# Designing a minibinder for a Prevotella RapZ C-terminal domain-containing protein

Target, the RapZ C-terminal domain-containing protein from Prevotella: MFDCRSTHNPGRYEPYKKLTGLDEPVIRFLEDDGEILTFLDSVYKLADAHVRRYIQRGFTSLMFCFGCTGGQHRSVYSAQHLAEHINKKFGIEVHIIHREQNITQTLEALK

Starting binder: QRYWDFVLLPRDEDGRPVPPSLDAGDGEHLFIDVDDPGIEVYLPDEDAVESEAEREAVRAMREAVEEIRERRPDAPIPVITRYAS

The predicted pose of the binder on its target:
């Protein structure tokens, strides 16, 4: 019996240990496996509801924090794709922080 | 060790974008552990919200949580929602 978390974690394989969820080999691994896409489908539904409330309520902040212990892969991928999803769907400015890579990214509001 | 990545939607009282900050302000933080589905979801009470638009949003949150539970019946929901006090 395989541990699905261990099997689906690219950080357990030597070729991926130095890469992140922004590198194409990791992206390809995650998308070929498919589990993260199913996870993100659910995350998008929950996030959409929260973004709608944030817009309607006029909150000064809404933050989604992705955590991962298996390397800089699934949480990096998830945060990047959620941010792109929100920016594209709602047309609003979205900031991304990939803390361990010291990357800060801004997706500009769309018109 | 836990690795954190953030998606932030900050704005001032007039709705203008401001530099991102990890402080909560009067907003929400959702913590999503991609390794562990045991994160509890903290939903607001529909009766405690101020408008019908907000009530609709809370219903949508609850519906999203229920859909996740149906897809993963043996796992807790992997998000925690907090409101500024």
């Amino acid at each position: 019996m395989f541990d699905c978390r261990s099997t689906h974690n690219p950080g357990r394989y030597e070729p991926y240990k130095k890469l992140t969820g922004l590198d194409e080999p990791v992206i390809r691994f995650l998308e070929d496996d498919g589990e993260i896409l199913t996870f993100l489908d659910s995350v998008y539904k929950l996030a959409d509801a929260h973004v709608r409330r944030y817009i309607q309520r006029g909150f000064t902040s809404l933050m989604f924090c992705f955590g991962c212990t298996g390397g800089q892969h699934r949480s990096v991928y998830s945060a990047q794709h959620l941010a792109e999803h929100i920016n594209k769907k709602f047309g609003i400015e979205v900031h991304i922080i990939h803390r361990e890579q010291n990357i800060t990214q801004t997706l500009e509001a769309l018109k | 060790q836990r690795y954190w990545d953030f998606v932030l939607l900050p704005r001032d009282e007039d709705g203008r974008p401001v530099p991102p900050s990890l402080d909560a302000g009067d907003g929400e933080h959702l913590f999503i552990d991609v390794d562990d589905p045991g994160i509890e979801v903290y939903l607001p009470d529909e009766d405690a919200v101020e408008s019908e638009a907000e009530r609709e949003a809370v219903r949508a949150m609850r519906e999203a949580v229920e859909e996740i539970r149906e897809r993963r019946p043996d796992a807790p929901i992997p998000v925690i929602t907090r409101y500024a006090s």

All structures and effects on binding here are computed predictions, not measurements.

## The first strand and nearby positions

Round 1: what does F6I+G38S do to the starting binder?

Prediction: The modelled interaction gets weaker. Binder F6, in the first strand, lay against target M63, C65, I97 and R99, while loop residue G38 had no lasting contact. The variant cannot be placed reliably, so neither change can be singled out.

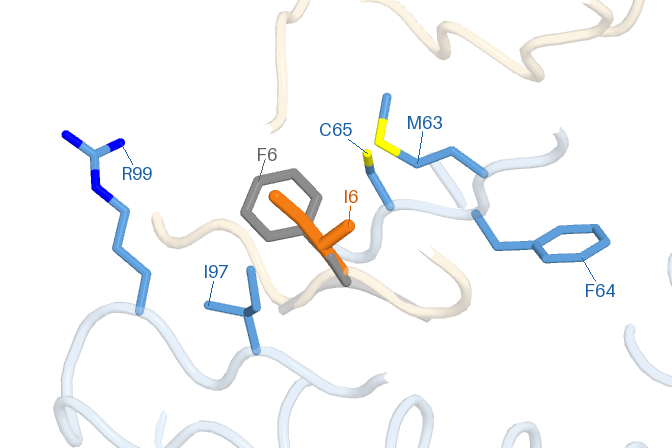
F6I near target M63, C65, I97 and R99, with the old side chain gray, the new one orange and target residues blue. The close-ups each come from a single predicted structure, whose polar contacts are dashed; the text goes by what most predictions agree on, which may be fewer bonds.

Round 2: how does Q1E+D5S+P44L+M61A compare with the parent, the best design so far?

Prediction: It is inferior by the score, with no dependable pose. Binder D5 hydrogen-bonded to target S75 and H98, and helix residue M61 rested on target A49, H50 and R53. Shortening both may sacrifice these contacts; Q1 and P44 only grazed the target.

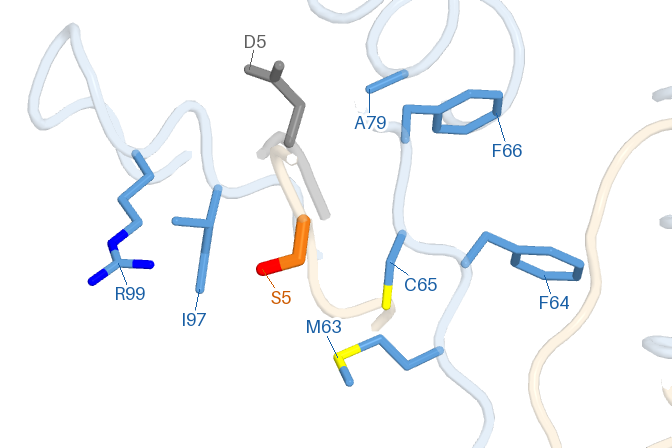
D5S on the parent's pose, with target M63, F64, C65 and F66.

Round 3: what follows from L8N+V34P?

Prediction: The modelled interaction weakens, and its geometry is uncertain. Binder L8 touched target M63, H95 and I97. Loop residue V34 nestled against target F39, C68, R74 and S75, forming a backbone hydrogen bond with G67. Proline lacks an amide hydrogen and could disrupt that pairing.

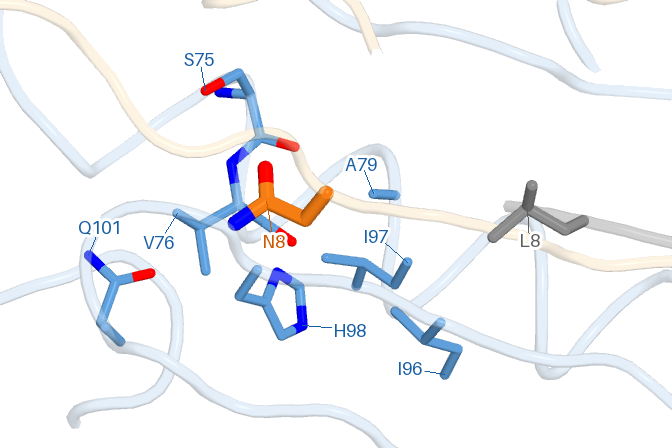
L8N on the parent's pose, with target I96, I97 and H98.

Round 4: how does F6I+L8Q+P10A+H29Q fare?

Prediction: Superior by the score, it becomes the parent. Binder I6 keeps the old contacts except target R99, and Q8 trades packing on target H95 and I97 for a hydrogen bond to S61. A10 gives up target H95 but bonds through its backbone to Y54, while Q29 still touches target M63. Credit cannot be divided, but isoleucine at position 6 is evidently acceptable in this company.

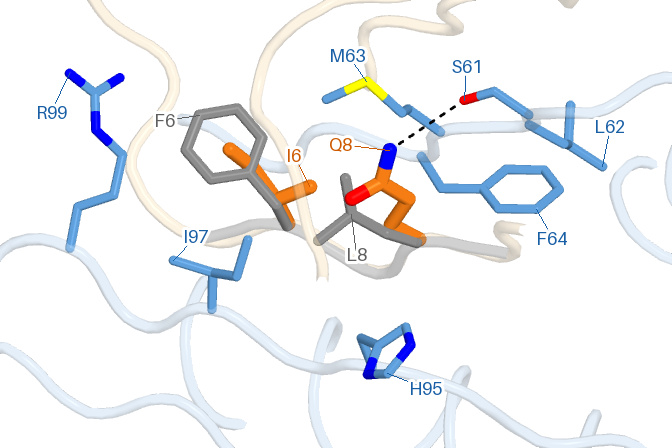
F6I and L8Q beside target S61, M63, H95 and I97.

Round 5: what happens with D5E+P17Y?

Prediction: The modelled interaction gets weaker, and no clear pose emerges. Glutamate keeps the charge of binder D5 but may overreach its partners, target S75 and H98. Together with D5S, this suggests that length matters here, although neither was tested alone. Binder P17 merely brushed target E93.

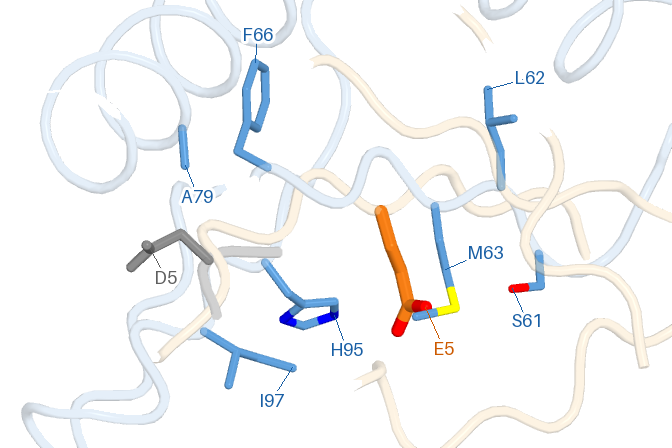
D5E on the parent's pose, with target M63, F66 and A79.

Round 6: what is the effect of L9W+D35Y?

Prediction: The variant is far inferior by the score and has no reliable placement. Binder L9 sat among target V51, Y54, L62, I92 and V94, a hydrophobic pocket perhaps too tight for tryptophan. Tyrosine also removes the charge with which binder D35 formed a salt bridge to target R74.

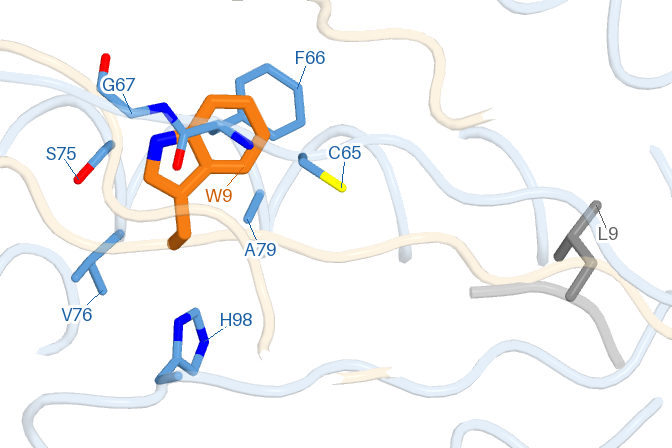
L9W on the parent's pose, with target F66, V76 and A79.

## The helix, loops and paired strands

Round 7: where does A48E+A75I lead?

Prediction: The modelled interaction gets stronger, and both changes are kept. Neither loop alanine had a lasting target contact, and E48 still has none. Binder I75 now reaches target F39, which binder P78 leaves. A larger hydrophobic side chain plausibly suits that aromatic surface, though other contacts shift too.

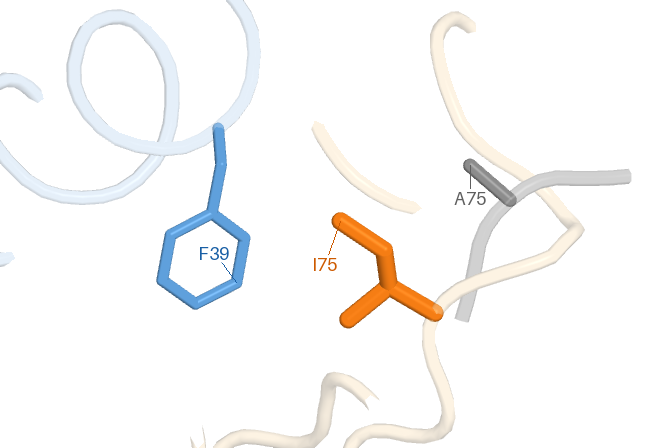
A75I by target F39, with the old binder laid onto the new pose.

Round 8: what comes of D26E+F31Y+D36V+E54A?

Prediction: The modelled interaction gets much weaker, leaving the pose unresolved. Binder D36 formed a salt bridge with target R5, and helix residue E54 did so with target R53 and R57. Neutral replacements cannot supply these, a possible cause. However, binder D26, hydrogen-bonded to target T60, and F31, resting on target C65, change as well.

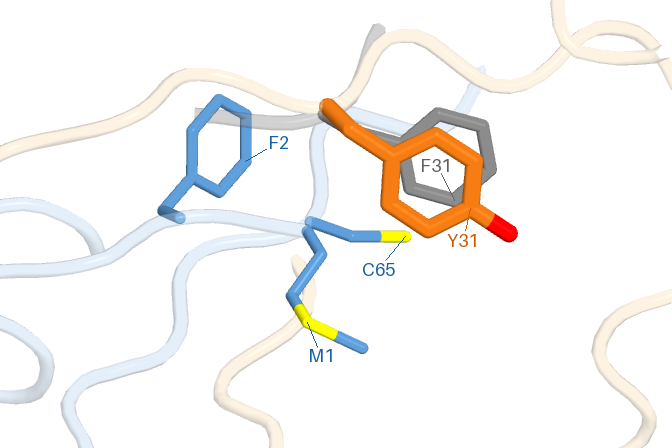
F31Y with target M1, F2 and C65.

Round 9: how does the first strand take V7L+L9W?

Prediction: By the score this is far inferior, and the binder cannot be positioned with confidence. Binder V7 fitted against target F64, A79 and A83, next to the pocket holding L9. Both replacements add bulk, so crowding is a reasonable inference, consistent with the earlier L9W variant.

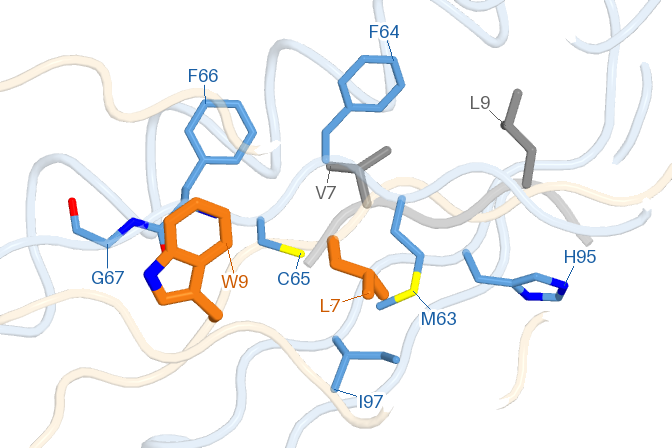
V7L and L9W on the parent's pose, with target M63, F64, H95 and I97.

## The flanking loops and second strand

Round 10: what does P20H+R72S bring?

Prediction: A much weaker modelled interaction results, with a shifted pose. Binder R72 had a salt bridge to target E35 and touched T38; the short, neutral S72 meets target F39 instead. Binder H20 only skims target H95, where proline had packed. Either loss could contribute.

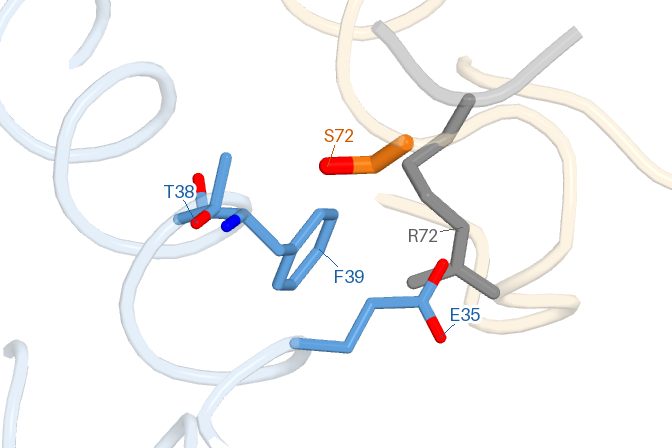
R72S near target E35, T38 and F39, with the old binder laid onto the new pose.

Round 11: how does D35F+A57S turn out?

Prediction: It is far inferior by the score, without a trustworthy pose. Binder D35 hydrogen-bonded to target T69 and paired with R74, and phenylalanine's side chain can do neither. As with D35Y, a ring seems ill suited to this polar site, though binder A57, against target R53, also changed.

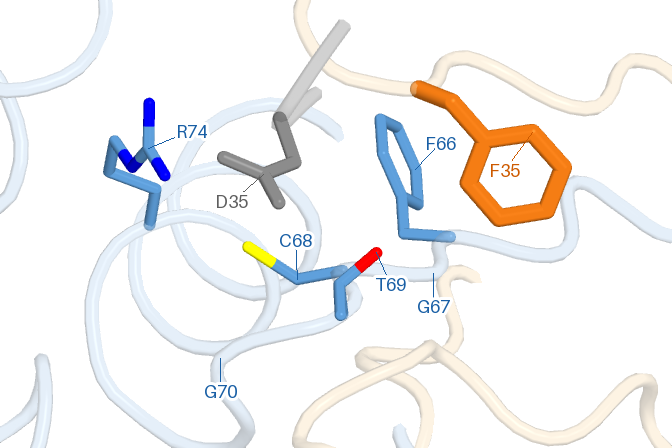
D35F on the parent's pose, with target C68, T69, G70 and R74.

Round 12: what about D33Q+D36Y?

Prediction: The modelled interaction becomes much weaker, and the binder sits differently. Binder Y36 lies against target I36, F39 and R74, but the salt bridge to target R5 is gone, as D36V would also require. Position 33 makes only glancing contact before and after. The new packing apparently does not compensate.

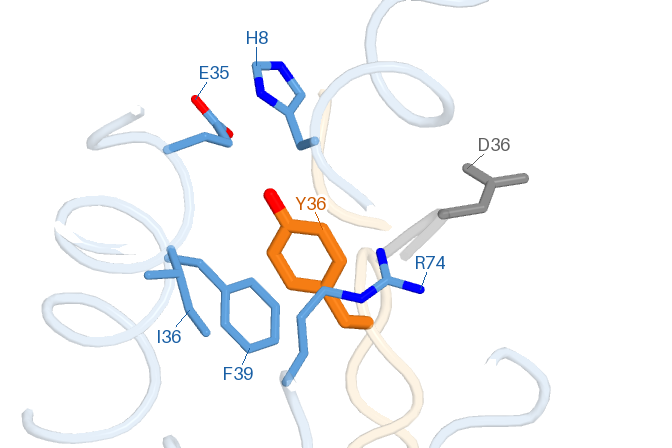
D36Y near target I36, F39 and R74, with the old binder laid onto the new pose.

Round 13: what results from E28L+E50R?

Prediction: The design is far inferior by the score, and its placement is uncertain. Binder E28, in the second strand, formed a salt bridge with target R53, and loop residue E50 formed one with target R57. Leucine removes one negative charge and arginine reverses the other, probably a poor match for this positive patch.

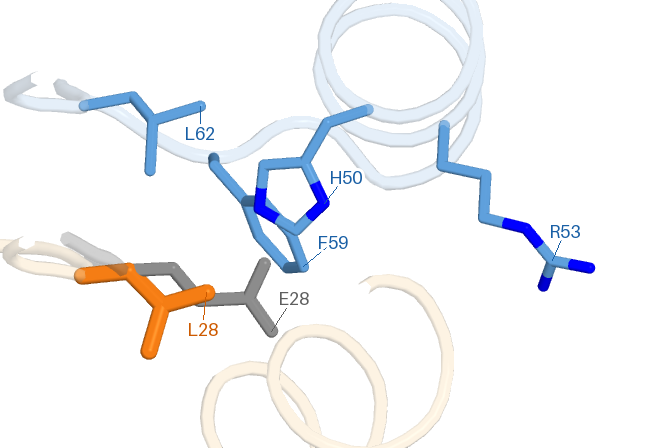
E28L with target H50, R53, F59 and L62.

Round 14: how does G38S+D47A perform?

Prediction: The modelled interaction gets stronger, making this the parent. Binder G38 only brushed target F39, and neither S38 nor either residue at position 47 holds a steady contact. Elsewhere, binder P17 gains contact with target E93, while D26 loses a hydrogen bond to target T60. These contacts do not explain the gain.

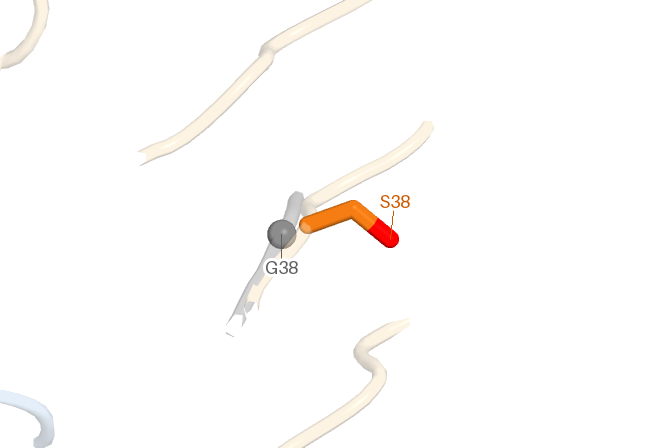
G38S, with no target residue close enough to be drawn.

Round 15: what happens with R11N+P19W?

Prediction: The modelled interaction is much weaker, and the pose moves. Binder R11 lay against target Y54 and hydrogen-bonded to the backbones of Y54 and T60. N11 instead meets target C68 and E100, while W19 touches target G67, where proline had grazed H95. The long arginine may help hold the first strand in place.

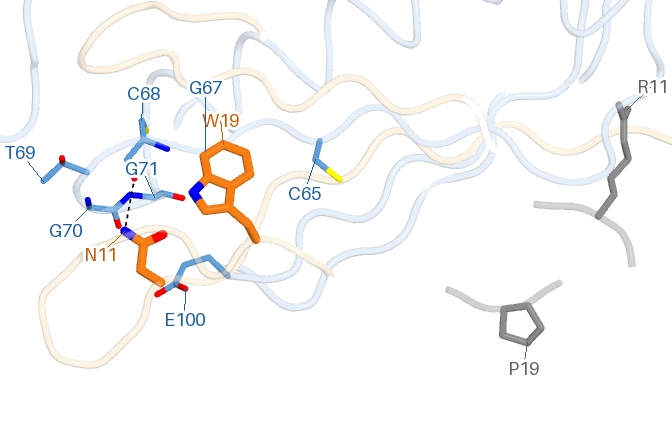
R11N and P19W near target G67, C68 and E100, with the old binder laid onto the new pose.

Round 16: what does Y42F+P76E do?

Prediction: It is far superior by the score, and both changes stay. Binder Y42 had no lasting contact, whereas F42 lies against target R53 and bonds through its backbone to H50. Position 76 remains without a steady partner, but binder I39 now reaches target S42 and V43. Losing the hydroxyl may let this loop settle closer, though neither change was tested alone.

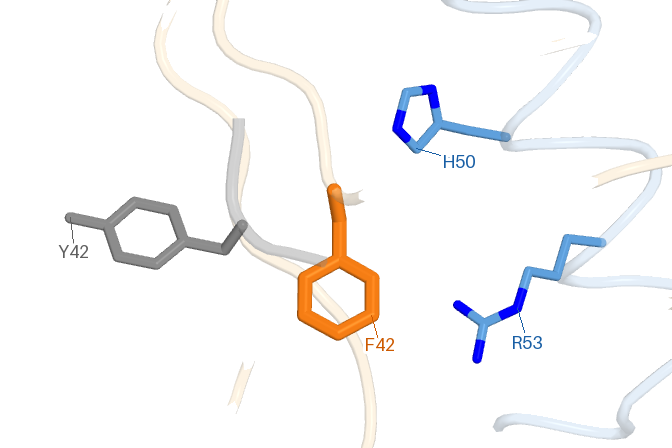
Y42F beside target H50 and R53.

## The whole interface

The round 16 design is the best overall, far superior to the start by the score and with a confidently predicted interface. It carries F6I+L8Q+P10A+H29Q, A48E+A75I, G38S+D47A and Y42F+P76E.

Final binder: QRYWDIVQLARDEDGRPVPPSLDAGDGEQLFIDVDDPSIEVFLPDEAEVESEAEREAVRAMREAVEEIRERRPDIEIPVITRYAS

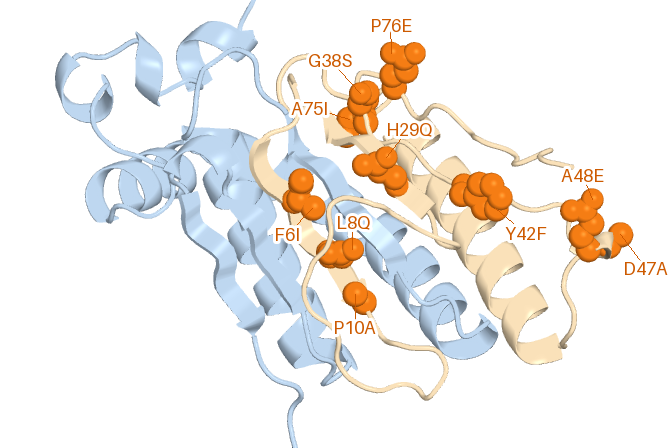
The final complex, with the target pale blue, the binder pale orange and side chains that differ from the start as orange spheres.

What does this target want from a binder? The predictions favor two binder strands, around positions 4–9 and 28–32, whose backbones pair with the target's strands. They favor moderately sized hydrophobic side chains at binder V7, L9, L30, I32 and V34, with isoleucine accepted at 6 and glutamine at 8. Further hydrophobic contact comes from binder F42 against target R53, M61 against A49 and H50, and I75 against F39.

Around this core, they favor matched polar partners: binder D5 for target S75 and H98, D35 for R74, D36 for R5, and E28 and E54 for the R53 and R57 patch. Arginine suits binder position 11, by target Y54, and position 72, by target E35.

The predictions argue against tryptophan at binder position 9, aromatic rings at 35, resizing D5 and stripping the charges that form salt bridges. Every change came with others, so these preferences remain inferences.